# Designing an antibody against the hemin transport protein HemS

The target is the hemin transport protein HemS from Burkholderiales, possibly a single domain of it: MQPLDKSCVLDLLKDAALEKVSIMAFVGNAGMIQIHSGPVHKIAVMGPWINILDARFNLHLREDHIASAWVVKKPTVDGLVTSVELFDAKGDTIVMFFGERKPGTHELCEWRNVVERVAREGELCAA

The starting antibody Fv, numbered sequentially along each chain: VH: EVQLQQSGGELAKPGASVKMSCKSSGYDFTLLDMHWAKQAAGAGLEWIGYIDPYDGAAAYNAAFKGKATLAADKSSSTAYMAAAALTSEDSAVYYCAREYRRGLDYWGQGTTLTVSS VL: DVLMTQAPLTLPVSLGDQASISCRSSQALNPDSRIAFLEWYLQKPGQSPALLIYKASNRYSGVPDRFSGSGSGTDFTLKISRVEAEDLGVYYCFQSGYLPRTFGGGTKLEIK

In silico complex, binder last:
């Protein structure tokens, strides 16, 4: 797991929209997981909210409730899969982002490229 | 390829108004804020404000409130800046620039405004 | 407004010299994170400004590695390890963390 500065979450979503990278967003709890798959078309910031404002996809994320963000590389039978995972102050998962993929395929190169670029920017706060 | 193409130079009389344009191409115009800056001859850069092209929301440097008005037309991917009640102090090159990572990564070529005496 | 102060105002150099340009802000540019929202621009004669550095230390795409940005809080530095003729012009720092966004006054890099 590699730490990511929480201000980079907006950068990640804007890059995905600009570069037309289809994503998967996982939100859930002990009883369920909701998954959205597809491109991101509009990102808007309204006070503390980072918003995805698509016709069939409304996600409203409180930037000020993100306690930590992480890049996670997961070995799978389909190769490495990269996620960006957000956690609240209690250590509970807020949301996980992946590049869109089908089982049996490698992750999108464009997703991996966006995440790696944003992660390098986030590491510079330690220097 | 991202490009910002600004309208041609303007010659205006004191008290007049002008409207200049900044046409974008090579990216989705509605995703990134458009900024404007002023540079008088021999002077530094001065930030005017920005506009969100999606909904037209704008923010201004207090020094330009009442002087400058920003607008955006999504259908033509064009941002506009209007300046009113012109004086010789408004003579300058005006730039549009798109925001990326809060910085200004692509700039238009500039529009020169000359206000005669 | 955040005041951005650059030094020196004019920096005469010989080609091949190291150059160092200072930018100081009237308040910290990174109060909530370790990322400072400070950018550096070069405006060559007769051209539009061009982005060199963003987030204090990240080189923008296509910028030569002889350019480096550093600093945090209120004190920032742009360094050029070996000045080339194409590096001549006016350098501006710019803070993007607060509204209104503000430019430094500029530093002219010129041949002595």
């Amino acid at each position: 797991m590699q730490p990511l500065d929480k201000s980079c979450v907006l950068d990640l979503l804007k890059d995905a929209a600009l570069e037309k990278v289809s994503i998967m967003a996982f939100v859930g709890n002990a009883g369920m997981i909701q998954i959205h798959s597809g491109p991101v078309h509009k990102i808007a910031v309204m006070g503390p909210w980072i918003n995805i404002l698509d016709a069939r996809f409304n996600l409203h994320l409180r930037e000020d409730h993100i306690a930590s963000a992480w890049v996670v590389k997961k070995p799978t039978v389909d190769g490495l899969v990269t996620s960006v995972e957000l956690f609240d102050a209690k250590g509970d998962t807020i949301v996980m982002f992946f590049g869109e993929r089908k089982p049996g395929t490698h992750e999108l190169c464009e997703w991996r490229n966006v995440v790696e670029r944003v992660a390098r920017e986030g590491e510079l706060c330690a220097a | 390829e991202v490009q910002l193409q600004q309208s041609g130079g303007e010659l205006a009389k004191p008290g007049a108004s002008v409207k200049m344009s900044c046409k974008s191409s090579g990216y989705d115009f509605t995703l990134l804020d458009m900024h404007w800056a002023k540079q008088a001859a021999g002077a530094g850069l001065e930030w005017i404000g920005y506009i969100d092209p999606y909904d037209g929301a704008a923010a201004y440097n207090a020094a330009f409130k009442g002087k400058a008005t920003l607008a955006a037309d999504k259908s033509s991917s064009t941002a506009y800046m209007a300046a009113a009640a012109l004086t010789s102090e408004d003579s300058a090159v005006y730039y549009c620039a798109r925001e990326y990572r809060r910085g200004l990564d692509y700039w238009g070529q500039g529009t020169t405004l000359t206000v005669s005496s | 407004d955040v005041l951005m102060t650059q030094a020196p105002l004019t920096l005469p150099v010989s080609l091949g010299d190291q150059a160092s340009i200072s930018c100081r802000s009237s308040q910290a540019l990174n109060p909530d994170s370790r990322i400072a929202f400070l950018e550096w621009y070069l405006q060559k004669p007769g051209q539009s400004p061009a982005l060199l550095i963003y987030k204090a230390s990240n080189r923008y795409s296509g910028v030569p590695d002889r350019f480096s940005g550093s600093g945090s809080g209120t004190d920032f530095t742009l360094k050029i390890s070996r000045v080339e003729a194409e590096d001549l012009g006016v350098y501006y720092c710019f803070q993007s963390g607060y509204l209104p966004r503000t430019f430094g006054g500029g530093t002219k890099l010129e041949i002595k």

Every structure and binding effect described here is predicted by computation, not measured.

## 1. What does an acid do at heavy position 31?

Heavy p.Leu31Glu leaves predicted binding essentially unchanged. In CDR-H1, the leucine rests against target Ala17, Leu18 and Lys42. Glutamate keeps only Leu18, hydrogen-bonds to its backbone and forms a salt bridge with target Lys20. Polar gains seem to offset the lost packing, and the starting sequence remains the working design.

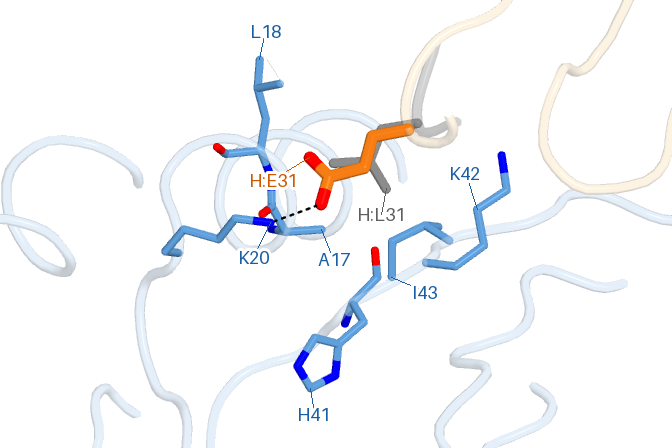
Heavy p.Leu31Glu near target Leu18, Lys20 and Lys42, with the old side chain gray, the new one orange and target residues blue. Each close-up shows one of several predicted models, with close polar atoms joined by dashes; a bond that most other predictions lack is treated as absent in the text.

## 2. How does CDR-H3 respond to a pair of lysines?

With heavy p.Tyr100Lys + p.Arg101Lys, predicted affinity decreases sharply. Heavy Tyr100 normally hydrogen-bonds to target Asp15, while heavy Arg101 bridges target Asp11, Asp15 and Glu121. Lysine carries arginine's charge but lacks its broad hydrogen-bonding tip, which may matter among these acids. The mutant cannot be placed reliably on the target, so new contacts are unknown, and it is dropped.

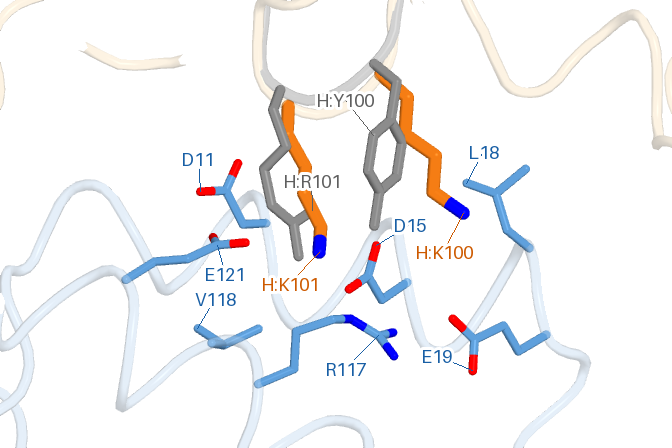
Heavy p.Tyr100Lys + p.Arg101Lys, laid onto the earlier pose, near target Asp11, Asp15 and Glu121.

## 3. What follows from two swaps that preserve charge?

Heavy p.Asp33Glu + light p.Arg101Lys is predicted to improve binding. Heavy Asp33 in CDR-H1 has no lasting partner, but glutamate, one carbon longer, reaches target Lys14. Heavy Glu99 also pairs with Lys14, and heavy Arg102 with target Asp11, although heavy Tyr100 loses its hydrogen bond.

Light position 101 in CDR-L3 has no stable contact either way. The longer acid is thus the likelier cause, but it is not tested alone. Both mutations enter the working design.

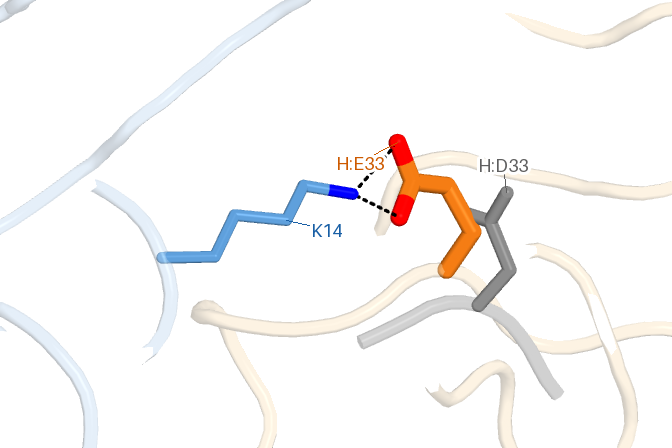
Heavy p.Asp33Glu beside target Lys14.

## 4. What happens with new charges in CDR-H3 and CDR-L2?

The modelled interface deteriorates severely with heavy p.Tyr100Lys + light p.Ser57Glu. Heavy Tyr100, by now only brushing target Asp15 and Glu121, gives way to a lysine lying against target Leu18. Light position 57 skims target Leu124 before and after. Heavy Glu99 loses its bridge to target Lys14, and heavy Arg101 its packing against target Asp11. The lysine may unsettle its loop, though the glutamate could share the blame. Neither is kept.

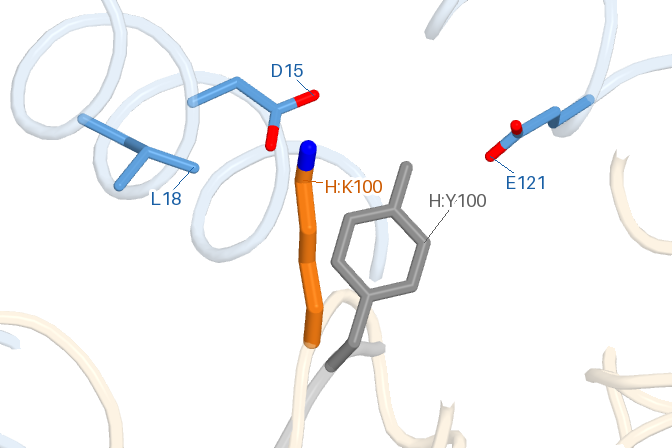
Heavy p.Tyr100Lys among target Asp15, Leu18 and Glu121.

## 5. What if the light chain swaps out two basic residues?

Light p.Arg34Tyr + p.Lys55Glu is predicted to weaken binding greatly. Light Arg34 in CDR-L1 leans on target Ala126, and light Lys55 in CDR-L2 forms salt bridges with target Asp11 and Glu121. A glutamate facing those acids would be expected to repel them. That remains an inference, since no dependable pose emerges and the tyrosine arrives with it. The pair is discarded.

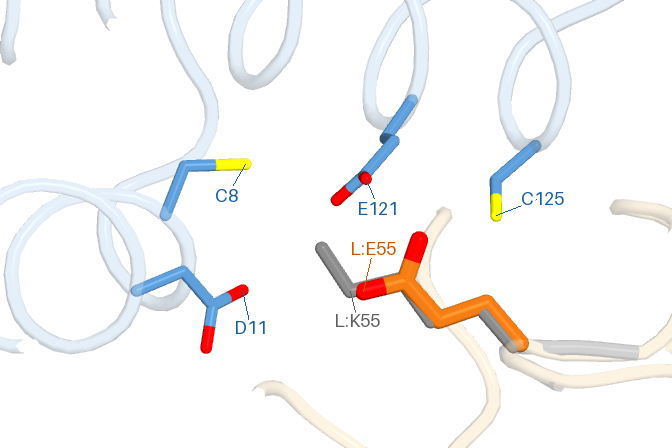
Light p.Lys55Glu, laid onto the earlier pose, near target Asp11 and Glu121.

## 6. How do nonpolar residues fare in CDR-H2 and CDR-L2?

Predicted affinity increases with heavy p.Asp55Ile + light p.Asn58Ala. Heavy Asp55 only grazes target Met46, whereas isoleucine settles against Ala44 and Met46 on a target strand. Light Ala58 gives up asparagine's contact with target Glu121, and heavy Arg102 gains a salt bridge to target Glu63. Covering a greasy patch with hydrocarbon plausibly helps, although the mutations' effects cannot be separated. Both are carried forward.

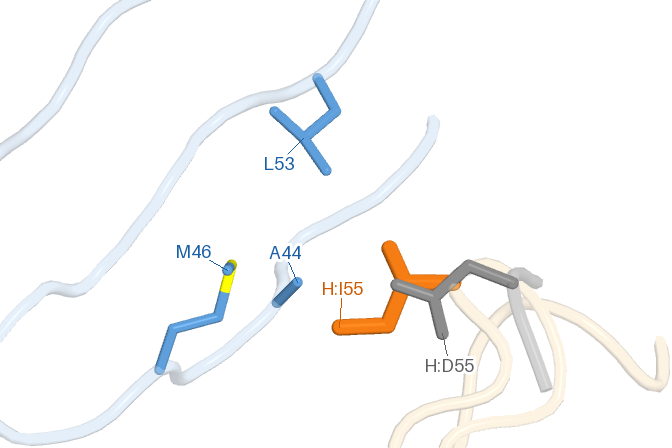
Heavy p.Asp55Ile beside target Ala44, Met46 and Leu53.

## 7. What comes of neutral residues in CDR-H1 and CDR-L1?

Heavy p.Glu33Asn + light p.Arg34Gly is predicted to impair binding. Shorter and uncharged, heavy Asn33 loses the salt bridge to target Lys14. Light Gly34 loses a backbone hydrogen bond to target Asp5, perhaps because glycine loosens the loop. Bridges from heavy Asp52, Glu99 and Arg102 also vanish, and fresh packing at target Ala17, Leu18 and Glu121 apparently cannot compensate. The working design stands.

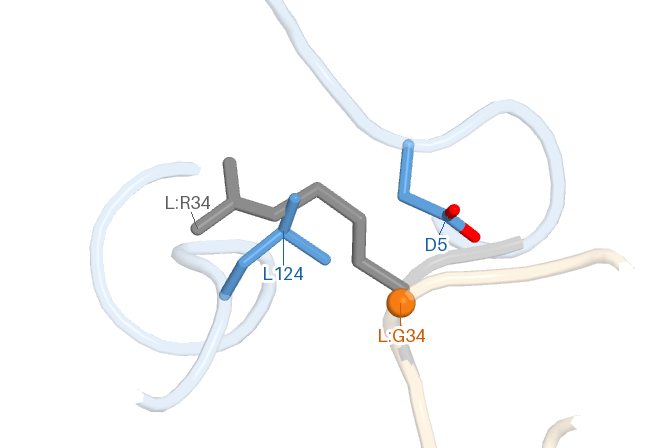
Light p.Arg34Gly near target Asp5 and Leu124.

## 8. What if two bulky heavy-chain residues change together?

Heavy p.Leu32Ala + p.Tyr54Glu brings a large decrease in predicted affinity. Heavy Leu32 covers target Leu18, which alanine no longer reaches. In CDR-H2, heavy Tyr54 lies against target Lys42 and Leu53, but glutamate retains only Lys42, without forming a salt bridge. Heavy Glu99 also lets go of target Lys14. Uncovering both target leucines probably contributes, and the mutant is set aside.

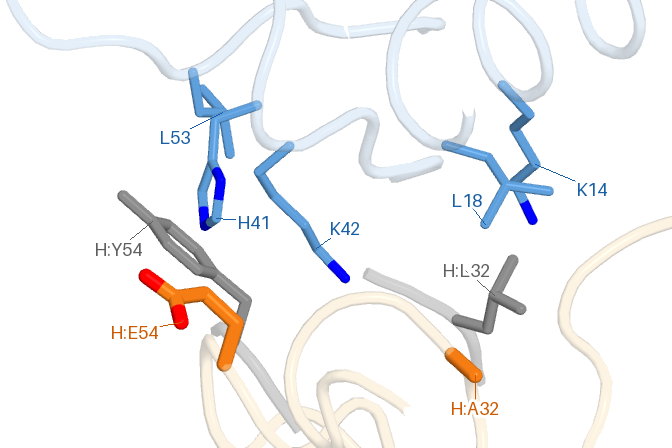
Heavy p.Leu32Ala + p.Tyr54Glu near target Leu18, Lys42 and Leu53.

## 9. What does lysine do in place of a CDR-L3 glycine?

Light p.Gly97Lys is predicted to strengthen binding. Neither residue holds a contact with the target, so direct contacts do not explain the result. Elsewhere, heavy Arg101 and light Lys55 gain packing against target Glu121, and light Arg34 forms a backbone-to-backbone hydrogen bond with target Ala127. Replacing a flexible glycine may steady the neighbouring loops. The mutation joins the working design.

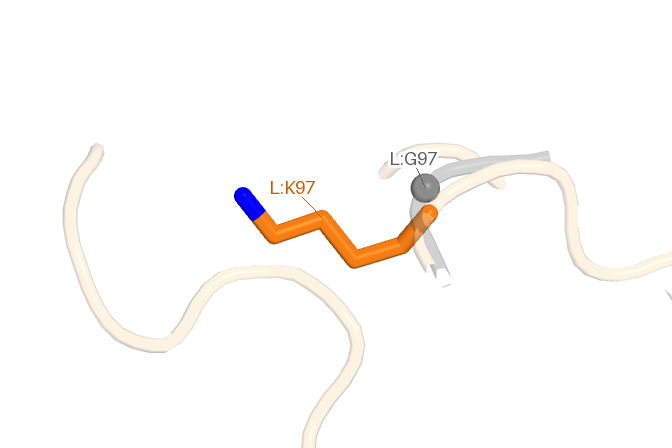
Light p.Gly97Lys, with no target residue close enough to be drawn.

## 10. How does lysine compare with arginine at light position 34?

The modelled interface is about as good with light p.Arg34Lys. Lysine preserves the packing against target Ala126 and the backbone hydrogen bonds to target Asp5 and Ala127, so arginine's particular tip seems unnecessary here. Heavy Arg101 loses its bridge to target Asp11 at no evident cost. Arginine stays.

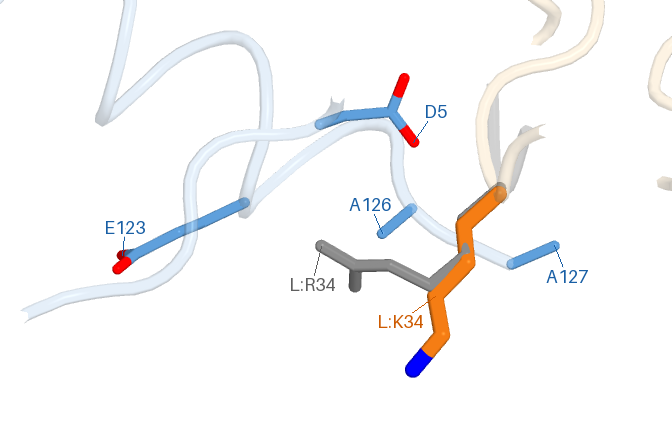
Light p.Arg34Lys near target Asp5, Ala126 and Ala127.

## 11. What does more hydrophobic bulk do in CDR-H2 and CDR-H3?

With heavy p.Asp52Ile + p.Tyr100Trp, the modelled interface deteriorates. Heavy Asp52 pairs with target Lys42, while isoleucine merely skims target Ala44, Val45 and Met46. Heavy Thr30 and Leu31 lose Lys42 too. Heavy Tyr100 hydrogen-bonds to target Asp15 and rests on target Leu18, and tryptophan does neither. The extra bulk seems to find no snug fit, though either mutation could be responsible. Both are left behind.

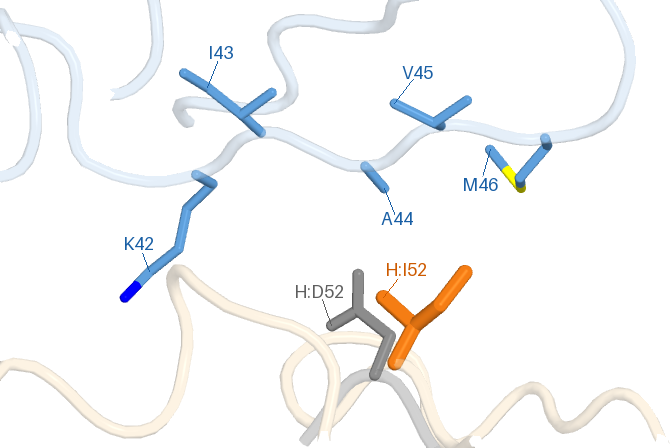
Heavy p.Asp52Ile beside target Lys42, Ala44, Val45 and Met46.

## 12. What if one chain loses a hydroxyl and the other gains one?

Heavy p.Tyr54Phe + light p.Ile35Thr is predicted to impair binding severely. Heavy Phe54 keeps target Lys42 and Leu53 but loses His41. In CDR-L1, light Ile35 nestles against target Asp5, Gly122 and Cys125, and threonine trades this for hydrogen bonds to target Asp5 and Ser7. Packing around target Glu121 also recedes. Bonds that water could supply may be poor payment for lost nonpolar contact. The mutant is not adopted.

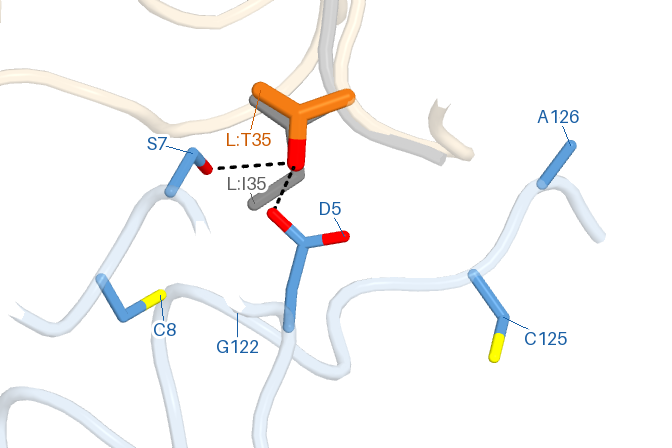
Light p.Ile35Thr among target Asp5, Ser7, Gly122 and Cys125.

## 13. What do alanines do at heavy positions 31 and 54?

Predicted affinity decreases with heavy p.Leu31Ala + p.Tyr54Ala. Heavy Ala31 keeps target Leu18 but loses Lys42, while heavy Ala54 keeps target Lys42 but loses His41 and Leu53. Heavy Thr30 and Asp52 release Lys42, and heavy Ile55 leaves target Met46. Such small side chains probably support this face poorly, and the working design is unchanged.

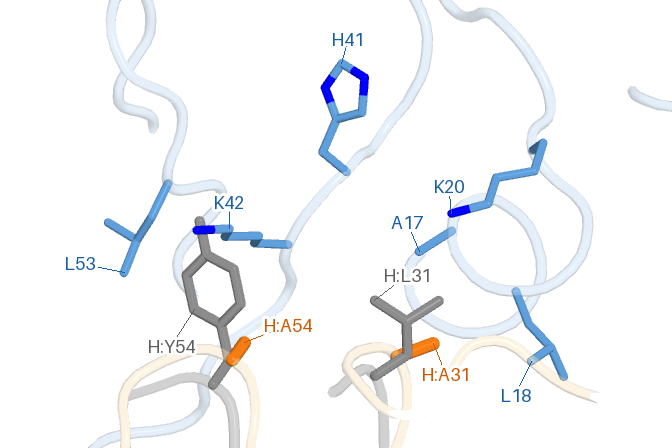
Heavy p.Leu31Ala + p.Tyr54Ala near target Leu18, His41, Lys42 and Leu53.

## 14. How does phenylalanine alone fare at heavy position 54?

Heavy p.Tyr54Phe is predicted to weaken binding and is not kept. The ring still meets target Lys42 and Leu53 but no longer His41. Farther away, the light chain loses packing at target Glu121 and its hydrogen bond to target Ala127, hinting at a shifted pose. The decline is milder than in mutant 12, suggesting that light p.Ile35Thr adds its own penalty there.

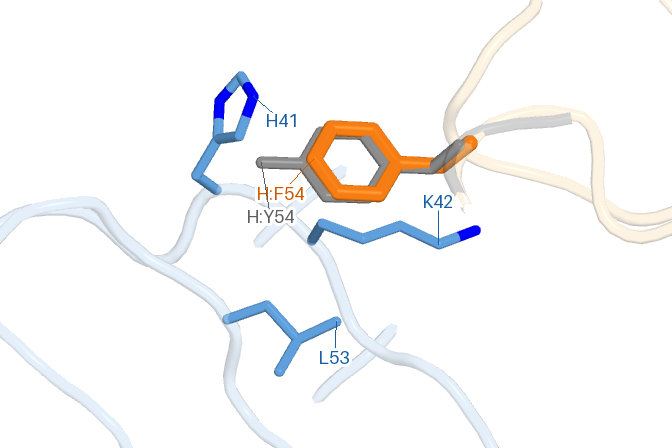
Heavy p.Tyr54Phe beside target His41, Lys42 and Leu53.

## 15. How does leucine fare at heavy position 54?

Heavy p.Tyr54Leu makes no appreciable difference to predicted binding. Leucine keeps target Lys42 and exchanges His41 and Leu53 for Ile43. Heavy Thr30, Leu31 and Asp52 lose Lys42, but heavy Leu31 picks up target Lys14, Ala17 and Ile43. Leucine lacks both the hydroxyl and the His41 contact, so neither loss fully explains phenylalanine's result. Repacking may compensate here. Tyrosine is retained.

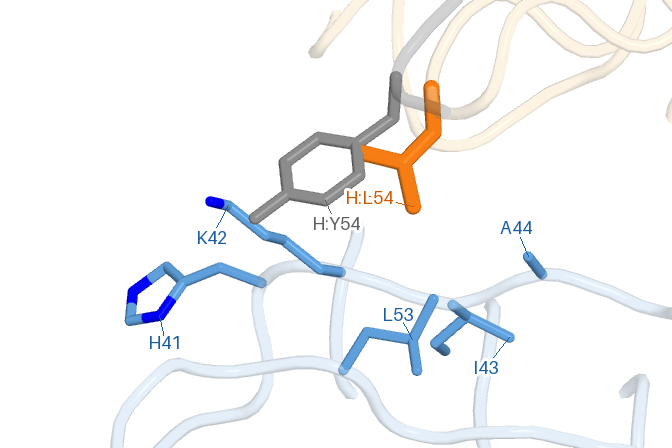
Heavy p.Tyr54Leu beside target His41, Lys42, Ile43 and Leu53.

## 16. What does arginine do at light position 30?

Predicted affinity holds steady with light p.Asn30Arg. In CDR-L1, asparagine just brushes target Ala127, and the longer arginine rests against it. A contact at this probably mobile chain end seems worth little, so asparagine remains.

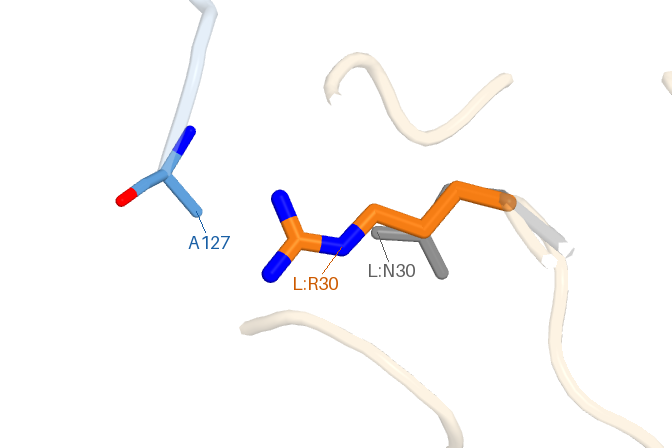
Light p.Asn30Arg beside target Ala127.

## What does HemS want from a binder?

The best design is mutant 9, which carries heavy p.Asp33Glu + p.Asp55Ile and light p.Asn58Ala + p.Gly97Lys + p.Arg101Lys. It has a confidently modelled interface and is predicted to bind far better than the starting antibody.

Its sequence is: VH: EVQLQQSGGELAKPGASVKMSCKSSGYDFTLLEMHWAKQAAGAGLEWIGYIDPYIGAAAYNAAFKGKATLAADKSSSTAYMAAAALTSEDSAVYYCAREYRRGLDYWGQGTTLTVSS VL: DVLMTQAPLTLPVSLGDQASISCRSSQALNPDSRIAFLEWYLQKPGQSPALLIYKASARYSGVPDRFSGSGSGTDFTLKISRVEAEDLGVYYCFQSKYLPKTFGGGTKLEIK

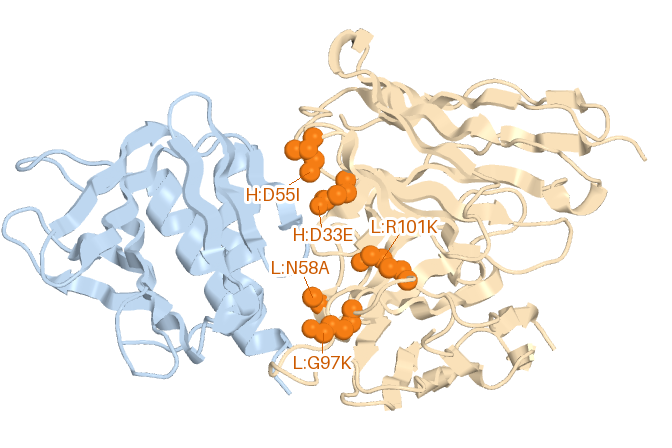
The final complex, with the target pale blue, the binder pale orange and side chains that differ from the start as orange spheres.

The predictions favor matched charges along the target's helices: heavy Arg101 and light Lys55 facing target Asp11 and Glu121, and a long acid at heavy 33 reaching target Lys14. Heavy Tyr100 links target Asp15 and Leu18, while heavy Asp52 and Arg102 pair with target Lys42 and Glu63, respectively.

Around these, they favor nonpolar cover: heavy Leu32 on target Leu18, heavy Ile55 on target Met46, and light Ile35 against target Gly122 and Cys125. Heavy 54 accepts tyrosine or leucine, heavy 31 leucine or glutamate, and light 34 arginine or lysine. Lysine is preferred to glycine at light 97, apparently for indirect reasons.

The predictions disfavor phenylalanine at heavy 54. With less certainty, because these changes come in pairs, they also argue against an acid at light 55, lysine or tryptophan at heavy 100, threonine at light 35, and trimming the heavy chain's nonpolar contacts to alanine.